# Reshaping an antibody against a DUF192 protein

The starting design was an antibody Fv directed at a DUF192 domain-containing protein from Olsenella profusa. Every structure described here was computed, and every binding outcome was inferred from those models rather than measured.

Target sequence (possibly one domain of the protein): MSATVVRHVRTPTWSGDVRVLDTFSQRLRGLLGTNASTLPVLICRCSSIHTVGMGYPIDVAFVDGRGVVCGVHRGLMPGKVVSCHGARCVLERPSHSGIWVRESERLEF

Starting design: VH: EVQLVQSGAEVKKPGESLKISCKGSGYTFTDYYIGWVRQMPGKGLEWMGIINLGYSVTRYSPSFQGQVTISADKSISTAYLQWSSLKASDTAMYYCARESGNRPLFDFWGQGTLVTVSS VL: DIQMTQSPSSLSASVGDRVTITCRASQSIYIVLNWYQQKPGKAPKLLIYAASTLQSGVPSRFSGSGSGTDFTLTISSLQPEDFATYYCQQRYSDPLTFGQGTKVEVK

Predicted starting complex, target first:
Amino acid sequence: MSATVVRHVRTPTWSGDVRVLDTFSQRLRGLLGTNASTLPVLICRCSSIHTVGMGYPIDVAFVDGRGVVCGVHRGLMPGKVVSCHGARCVLERPSHSGIWVRESERLEF
Amino acid sequence: EVQLVQSGAEVKKPGESLKISCKGSGYTFTDYYIGWVRQMPGKGLEWMGIINLGYSVTRYSPSFQGQVTISADKSISTAYLQWSSLKASDTAMYYCARESGNRPLFDFWGQGTLVTVSS
Amino acid sequence: DIQMTQSPSSLSASVGDRVTITCRASQSIYIVLNWYQQKPGKAPKLLIYAASTLQSGVPSRFSGSGSGTDFTLTISSLQPEDFATYYCQQRYSDPLTFGQGTKVEVK
Repeated sequence: MSATVVRHVRTPTWSGDVRVLDTFSQRLRGLLGTNASTLPVLICRCSSIHTVGMGYPIDVAFVDGRGVVCGVHRGLMPGKVVSCHGARCVLERPSHSGIWVRESERLEF
Repeated sequence: EVQLVQSGAEVKKPGESLKISCKGSGYTFTDYYIGWVRQMPGKGLEWMGIINLGYSVTRYSPSFQGQVTISADKSISTAYLQWSSLKASDTAMYYCARESGNRPLFDFWGQGTLVTVSS
Repeated sequence: DIQMTQSPSSLSASVGDRVTITCRASQSIYIVLNWYQQKPGKAPKLLIYAASTLQSGVPSRFSGSGSGTDFTLTISSLQPEDFATYYCQQRYSDPLTFGQGTKVEVK
């Protein structure tokens, strides 16, 4: 199995390291089964996510094919489903009061 | 309670090897980075690099690449900083600090390890 | 690399004074800037992150402002325990860099 890939992501308002989830099982699992201190994730080839079975709320950003944030959900509680038509990947983190990416921002790697 | 406890002060001669440690407790070690920061006598803070074996991350500042080795043993929640051959210019205080990838800031610091390298 | 330049390098102040320290980045880091306090013989301590957000347990006399390249740390009424060296630090881009420090000394 390939090693975990971590990328440093930047936007005008936010930067951070993210785990890139690219395999089928990684993409299906997302943040499920982790605690609130875990590293953010970028879920490849994804336009819909759910929080069923999560132990904490998450902050979500949908990103289109140009690398632009096209949908944001902060404090998404467990047991929800959200999607964004046109999204090509999804950025997720355990929720906290610190700054998060904003709609229309472009992700840089 | 989150704690980072570093190994004790070292007095060494040029050319000797050294490995200093930073043990984390009170949190899930593999969920956070451990960063190493050098402070030369009377000088400011210099970032040396970070490690997290849970995420397979080891990164060095360009200024320290090839000069030191950063490693860890996740089974005992300990990070290491090591030199194969110390120089007098390595005399400094060395801090470890915890950085969350979800909050890229150093929220807890070790007490520091003073390394003195002299003939 | 993003260089962080603090001003002044040192200053003398009295208890009760308003103290202002500035930090300039060599290129935009937006708001991805932290401030640390270091007392002699002690490890640094986080004060402010994301340019203006106060860390839990830090007195409200500390505040931060700025975005882009110009940032300010302000101590509204200096207390005896505030004599220390202050560092700004960017985490927007690798390598992570600190300012050179600003020492706040007793007048």

Antibody residues carry H: for the heavy chain or L: for the light chain, and are numbered sequentially along each. Residues without a prefix, such as H8 or L39, belong to the target.

The Fv sat across several target strands and their adjoining loops. H:Y33 and H:R59 converged on the acidic strand residue D17, while H:D31, H:Y32 and H:Y55 lined the loop from N35 to L39. CDR-H3 reached R93, P94 and H96. On the light chain, CDR-L3 met H8, R10 and S15, and CDR-L1 rested against P12 and I99.

1. The first mutant was H:N102->T in CDR-H3. The asparagine lay against R93 and P94, hydrogen-bonding to the P94 backbone through its side chain and to H96 through its own backbone. Predicted binding was sharply reduced, and no reliable pose emerged. Threonine is shorter and branches near the backbone, so it may have been unable to reproduce the bond to P94.

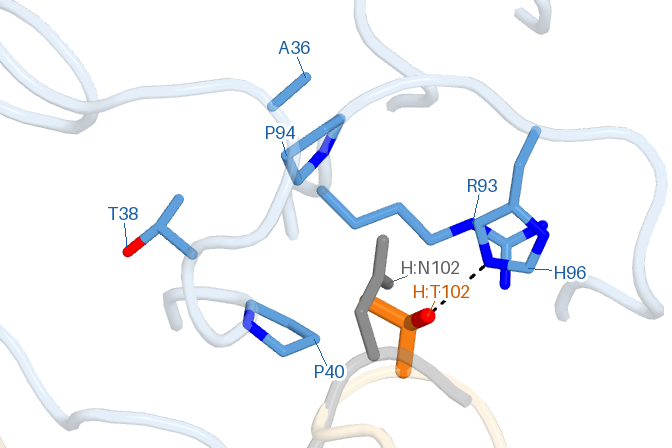
H:N102->T, with the old side chain gray, the new one orange, and target residues including R93, P94 and H96 blue. Here and below, any dashes link polar atoms that lie close in one sampled model; the discussion ignores those that don't recur across predictions.

2. L:R91->V changed a CDR-L3 residue whose backbone hydrogen-bonded to S15. This was a far poorer predicted binder, with no dependable placement on the target. A backbone contact does not explain that, since valine has the same backbone groups. The arginine may instead have supported the shape of the loop.

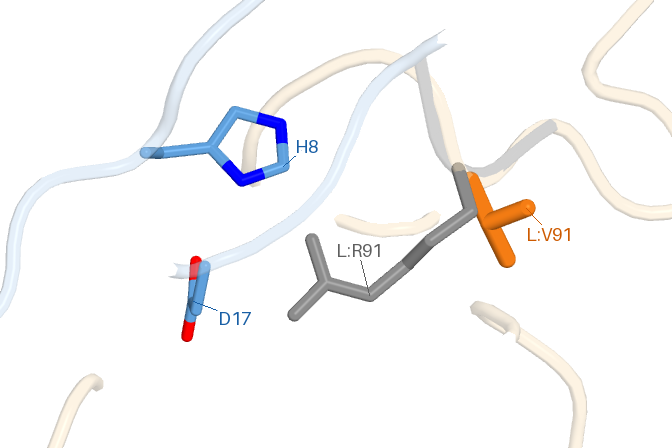
L:R91->V laid onto the earlier design's pose, with H8 and D17.

3. H:N102->L put leucine in place of the asparagine that engaged R93, P94 and H96. The substitution was predicted to be very harmful, and the complex could not be modelled with confidence. Leucine is similar in size but has no amide, suggesting that filling the space was not enough.

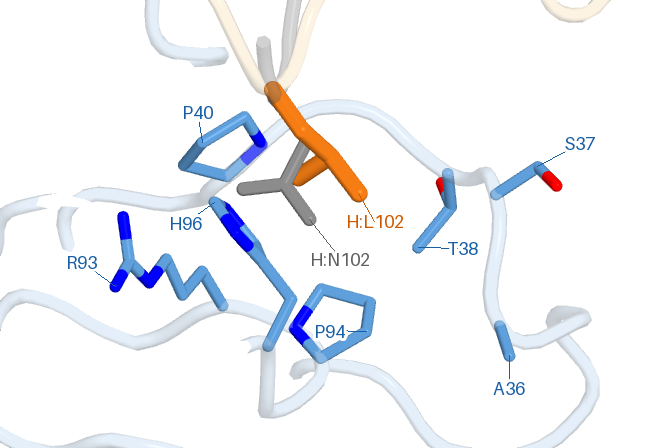
H:N102->L beside P40, R93, P94 and H96.

4. H:Y33->F and L:Y49->F each removed a hydroxyl. H:Y33 had hydrogen-bonded to D17 and packed against D17 and L39, while the framework residue L:Y49 only grazed S97. Predicted binding was greatly reduced, leaving the pose uncertain. Losing the bond to D17 is a plausible cause, although neither substitution was tried alone.

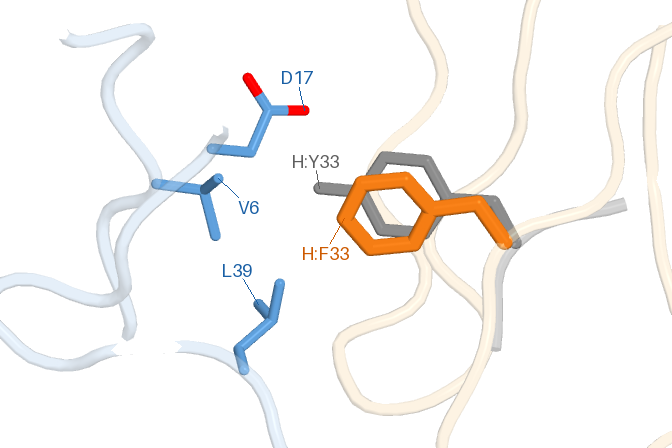
H:Y33->F with V6, D17 and L39.

5. H:Y32->Q exchanged a CDR-H1 ring that rested on S37 for a flexible, polar side chain. The mutant was a much poorer predicted binder and had no convincing pose. The flat ring may have provided packing, against the target or within its own loop, that glutamine could not.

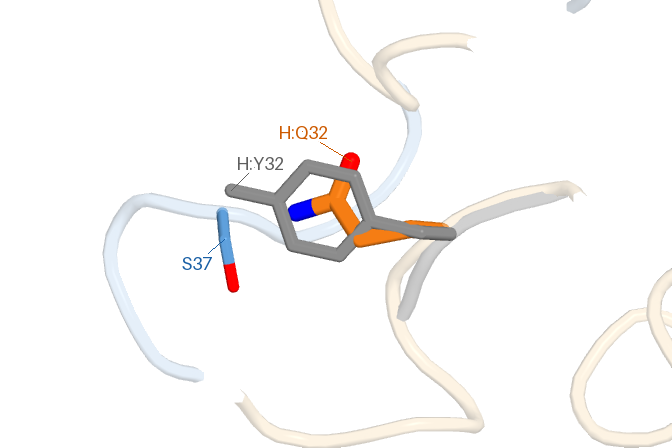
H:Y32->Q laid onto the earlier design's pose, next to S37.

6. H:Y33->T shortened the side chain that touched L39 and hydrogen-bonded to D17, while keeping a hydroxyl. This was predicted to be strongly harmful, and no trustworthy complex formed in the model. Threonine holds its hydroxyl close to the backbone, probably too far from D17, and offers no ring for L39.

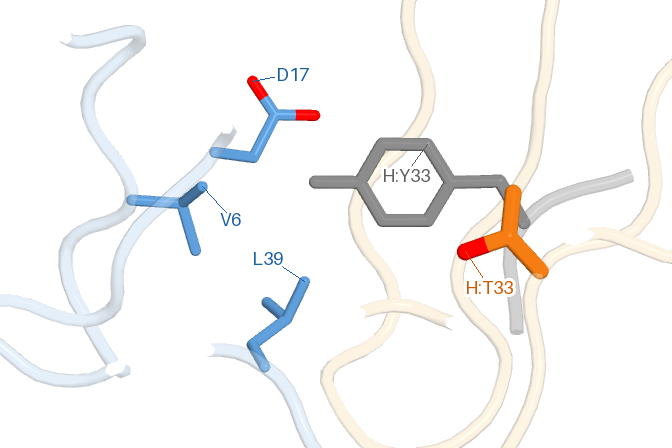
H:Y33->T near V6, D17 and L39.

7. L:I31->V trimmed a carbon from the CDR-L1 residue that leaned on I99. Predicted binding was essentially unchanged, and the starting design remained the current lead. Valine only brushed I99, which suggests that close packing there contributed little.

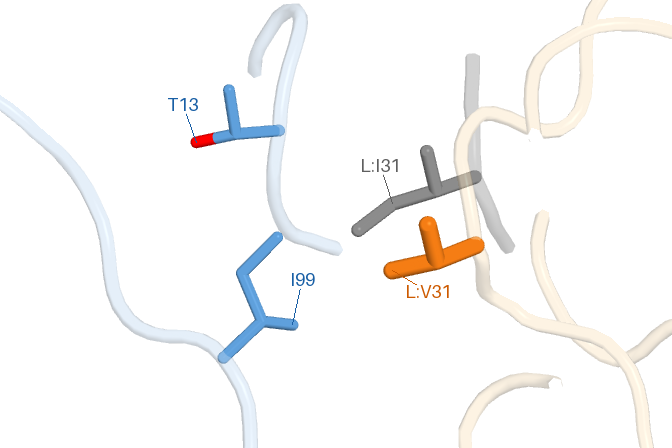
L:I31->V with T13 and I99.

8. H:Y55->D placed an acid in CDR-H2. The tyrosine had lain against R19 and L39 and hydrogen-bonded to T38 and the L39 backbone. Predicted binding was severely reduced, with no well-defined pose. Although aspartate can pair with arginine, it was probably too short to replace the tyrosine's packing and hydrogen bonds.

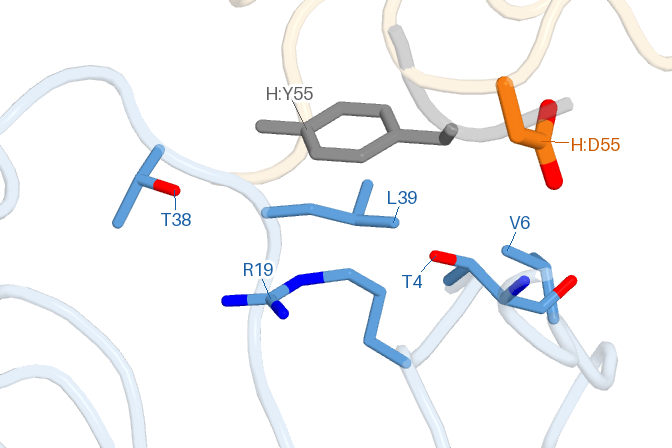
H:Y55->D laid onto the earlier design's pose, with R19, T38 and L39.

9. H:Y33->H came together with L:S93->K. The tyrosine had engaged D17 and L39, and the serine had hydrogen-bonded to R10. The pair made a far poorer predicted binder that could not be placed reliably. Histidine may have fallen short of D17, or lysine may have been repelled by R10, but the effects cannot be separated.

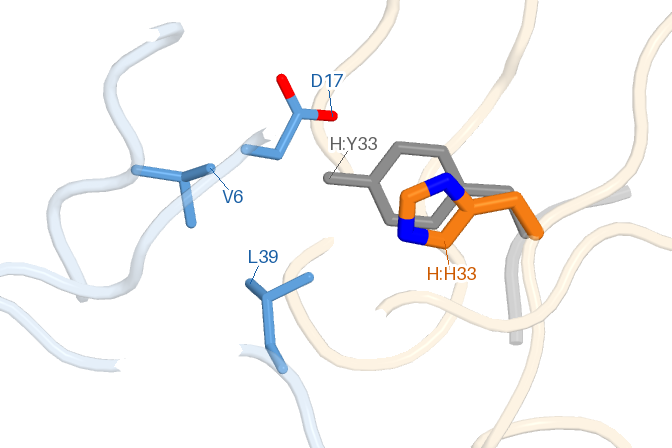
H:Y33->H alongside V6, D17 and L39.

10. L:D94->Y changed a CDR-L3 aspartate that had no consistent contact with the target. Predicted binding was greatly improved, and this mutant became the current lead. The tyrosine packed against H8 and D17 and hydrogen-bonded to D17. It probably helped by covering unused surface, and removing a negative charge near D17 may have helped as well.

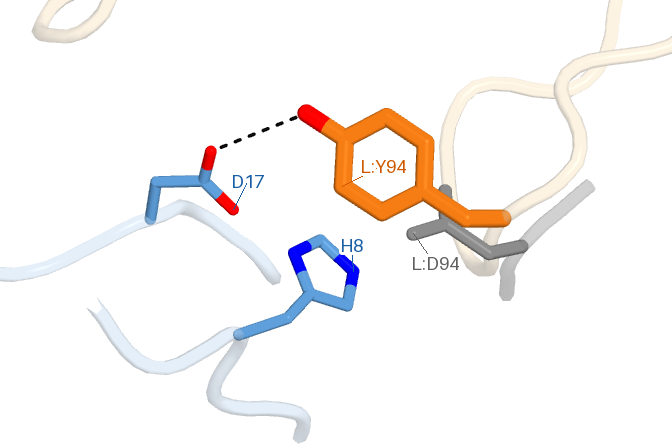
L:D94->Y with H8 and D17.

11. H:N102->T was next combined with L:Y30->G, with L:Y94 now in place. The asparagine had contacted P40, R93, P94 and H96, and L:Y30 had rested on P12. Together the substitutions were predicted to be harmless, but they were not carried forward. Threonine kept the P94 packing and the bond to H96, though not the bond to P94. Glycine scarcely reached P12, and L:Y92 gained a hydrogen bond to the T11 backbone. The contrast with mutant 1 suggests that L:Y94, the glycine, or both made the asparagine easier to spare.

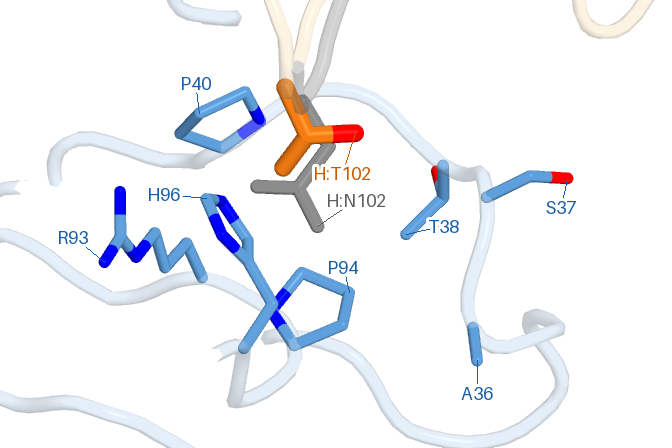
H:N102->T among P40, R93, P94 and H96.

12. H:R103->G and L:I31->M altered residues that lay against H96 and I99, respectively. Predicted binding was reduced. Glycine made no lasting contact, while methionine stayed on I99 and was joined there by L:A50. Elsewhere, L:Y94 lost both its packing and its hydrogen bond with D17. The losses at H96 and D17 could account for the result, though neither substitution can be singled out.

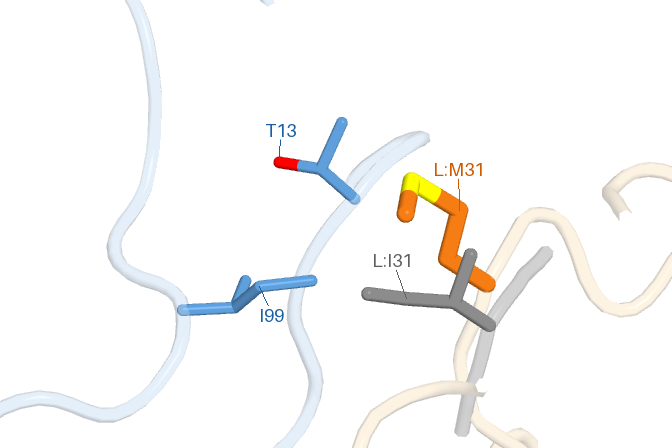
L:I31->M near T13 and I99.

13. H:Y33->R put a positive charge where the tyrosine had hydrogen-bonded to D17 and packed against D17 and L39. The result was a poorer predicted binder. Arginine formed a salt bridge with D17 but did not keep the packing. H:Y55 lost its bond to the L39 backbone while gaining contact with T4 and a bond to R19, and H:N102 gained a bond to the A36 backbone. These gains apparently did not make up for the ring's fit.

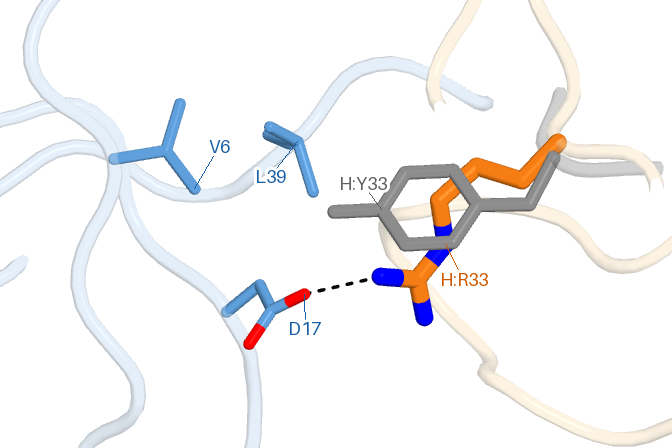
H:Y33->R beside V6, D17 and L39.

14. H:Y55->F kept the ring that lay against R19 and L39 but removed the hydroxyl that bonded to T38 and the L39 backbone. The substitution was predicted to be very harmful, and no credible pose remained. Because only the hydroxyl differed, its hydrogen bonds probably anchored the antibody to this loop.

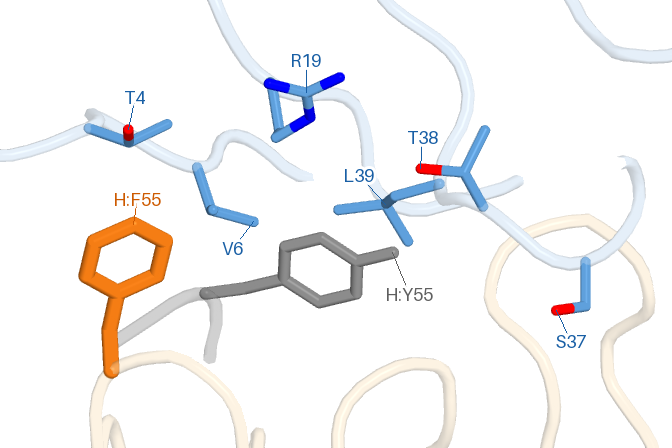
H:Y55->F laid onto the earlier design's pose, near R19, T38 and L39.

15. H:Y32->F removed the hydroxyl from the tyrosine resting on S37. Predicted binding was about unchanged, and the current lead kept its tyrosine. Phenylalanine still lay against S37, and L:I31 picked up contact with T13. Taken with the glutamine mutant, this suggests that the ring was the useful part here.

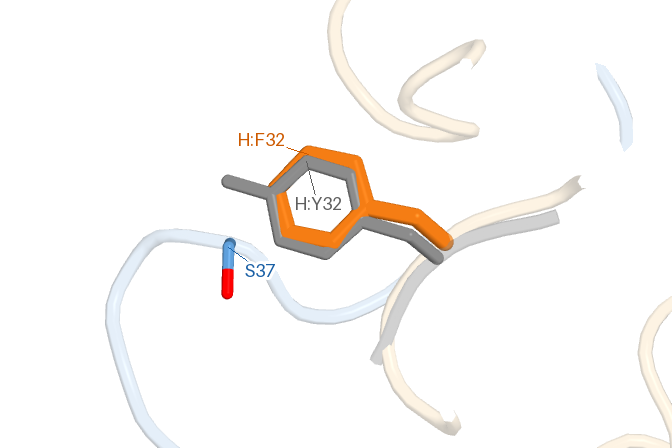
H:Y32->F next to S37.

16. H:R103->P was paired with L:Y94->H. The arginine had leaned on H96, while the tyrosine had packed against H8 and D17 and bonded to D17. Predicted binding was reduced. Proline still touched H96, and H:N102 now bonded to H96 through its side chain instead of its backbone. The new histidine retained H8 but lost D17. Its shorter reach is a plausible cause, though proline may also have disturbed CDR-H3.

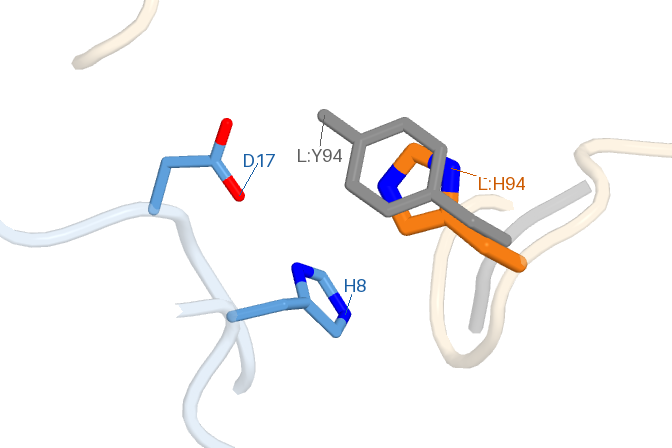
L:Y94->H with H8 and D17.

17. H:R59->V replaced the CDR-H2 arginine that formed a salt bridge with D17. This was a much poorer predicted binder. Valine made no stable contact with the target, and H:Y55 lost its bond to the L39 backbone. The long, charged side chain probably both balanced the charge of D17 and helped seat CDR-H2.

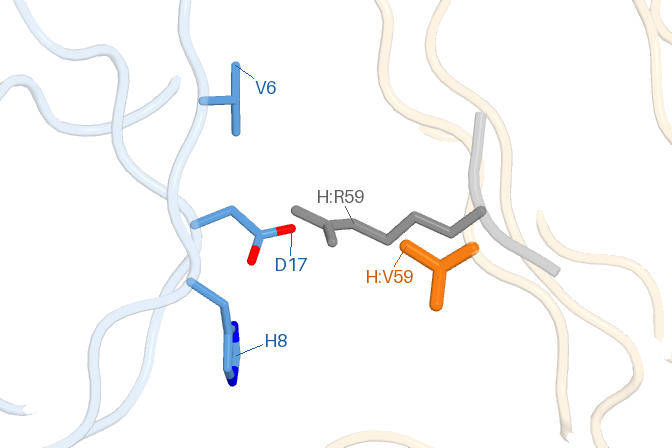
H:R59->V near V6, H8 and D17.

18. L:Y30->S and L:I31->Q changed the CDR-L1 residues that rested on P12 and I99. Predicted binding was improved, and the mutant became the current lead. Serine hydrogen-bonded to the backbone of P12 and T13 and packed against T13. Glutamine kept the I99 contact, and L:Y92 gained a bond to the T11 backbone. That bond had also appeared with L:G30, so a small residue may let the light chain settle closer to this loop. The credit nevertheless belongs to the pair, since neither was tried alone.

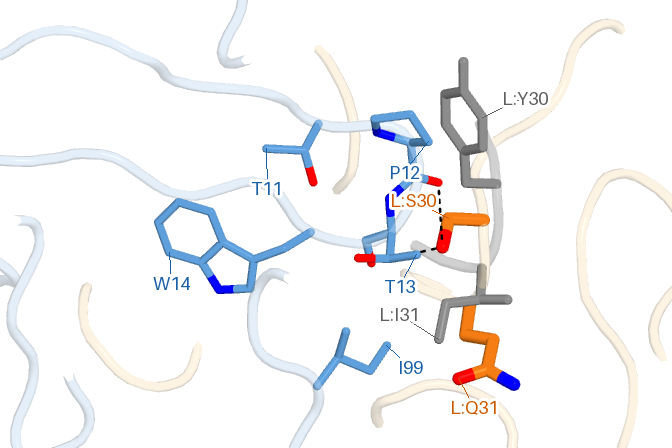
L:Y30->S and L:I31->Q with T11, P12, T13 and I99.

The best design overall was mutant 18, which carried L:Y30->S, L:I31->Q and L:D94->Y alongside the original heavy chain. It was a far better predicted binder than the starting design, and its interface was modelled with moderate confidence.

Final design: VH: EVQLVQSGAEVKKPGESLKISCKGSGYTFTDYYIGWVRQMPGKGLEWMGIINLGYSVTRYSPSFQGQVTISADKSISTAYLQWSSLKASDTAMYYCARESGNRPLFDFWGQGTLVTVSS VL: DIQMTQSPSSLSASVGDRVTITCRASQSISQVLNWYQQKPGKAPKLLIYAASTLQSGVPSRFSGSGSGTDFTLTISSLQPEDFATYYCQQRYSYPLTFGQGTKVEVK

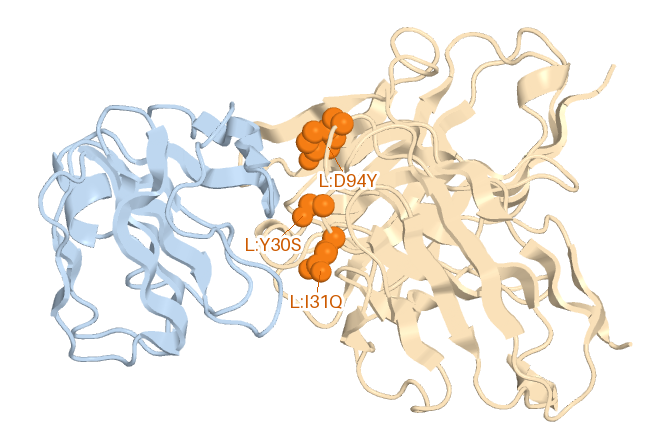
The whole final complex, with the target pale blue, the antibody pale orange, and the side chains that differ from the start as orange spheres.

For this target, the predictions favor surrounding D17 with an arginine at H:59 and tyrosines at H:33 and L:94, combining a salt bridge with ring packing and hydrogen bonds. Along the loop from S37 to L39, they favor a tyrosine at H:55, hydroxyl included, and an aromatic ring at H:32, where phenylalanine also served. In CDR-L1 they favor a small hydrogen-bonding residue at L:30, facing the backbone of P12 and T13, together with glutamine at L:31 against I99.

The same predictions argue against shortening the side chains around D17, trading the H:Y33 ring for extra charge, or replacing L:R91 with valine. They lean toward keeping H:N102 against P94 and H96, although threonine was tolerated in one setting. The case for H:R103 is less certain, because it was only ever changed alongside another residue.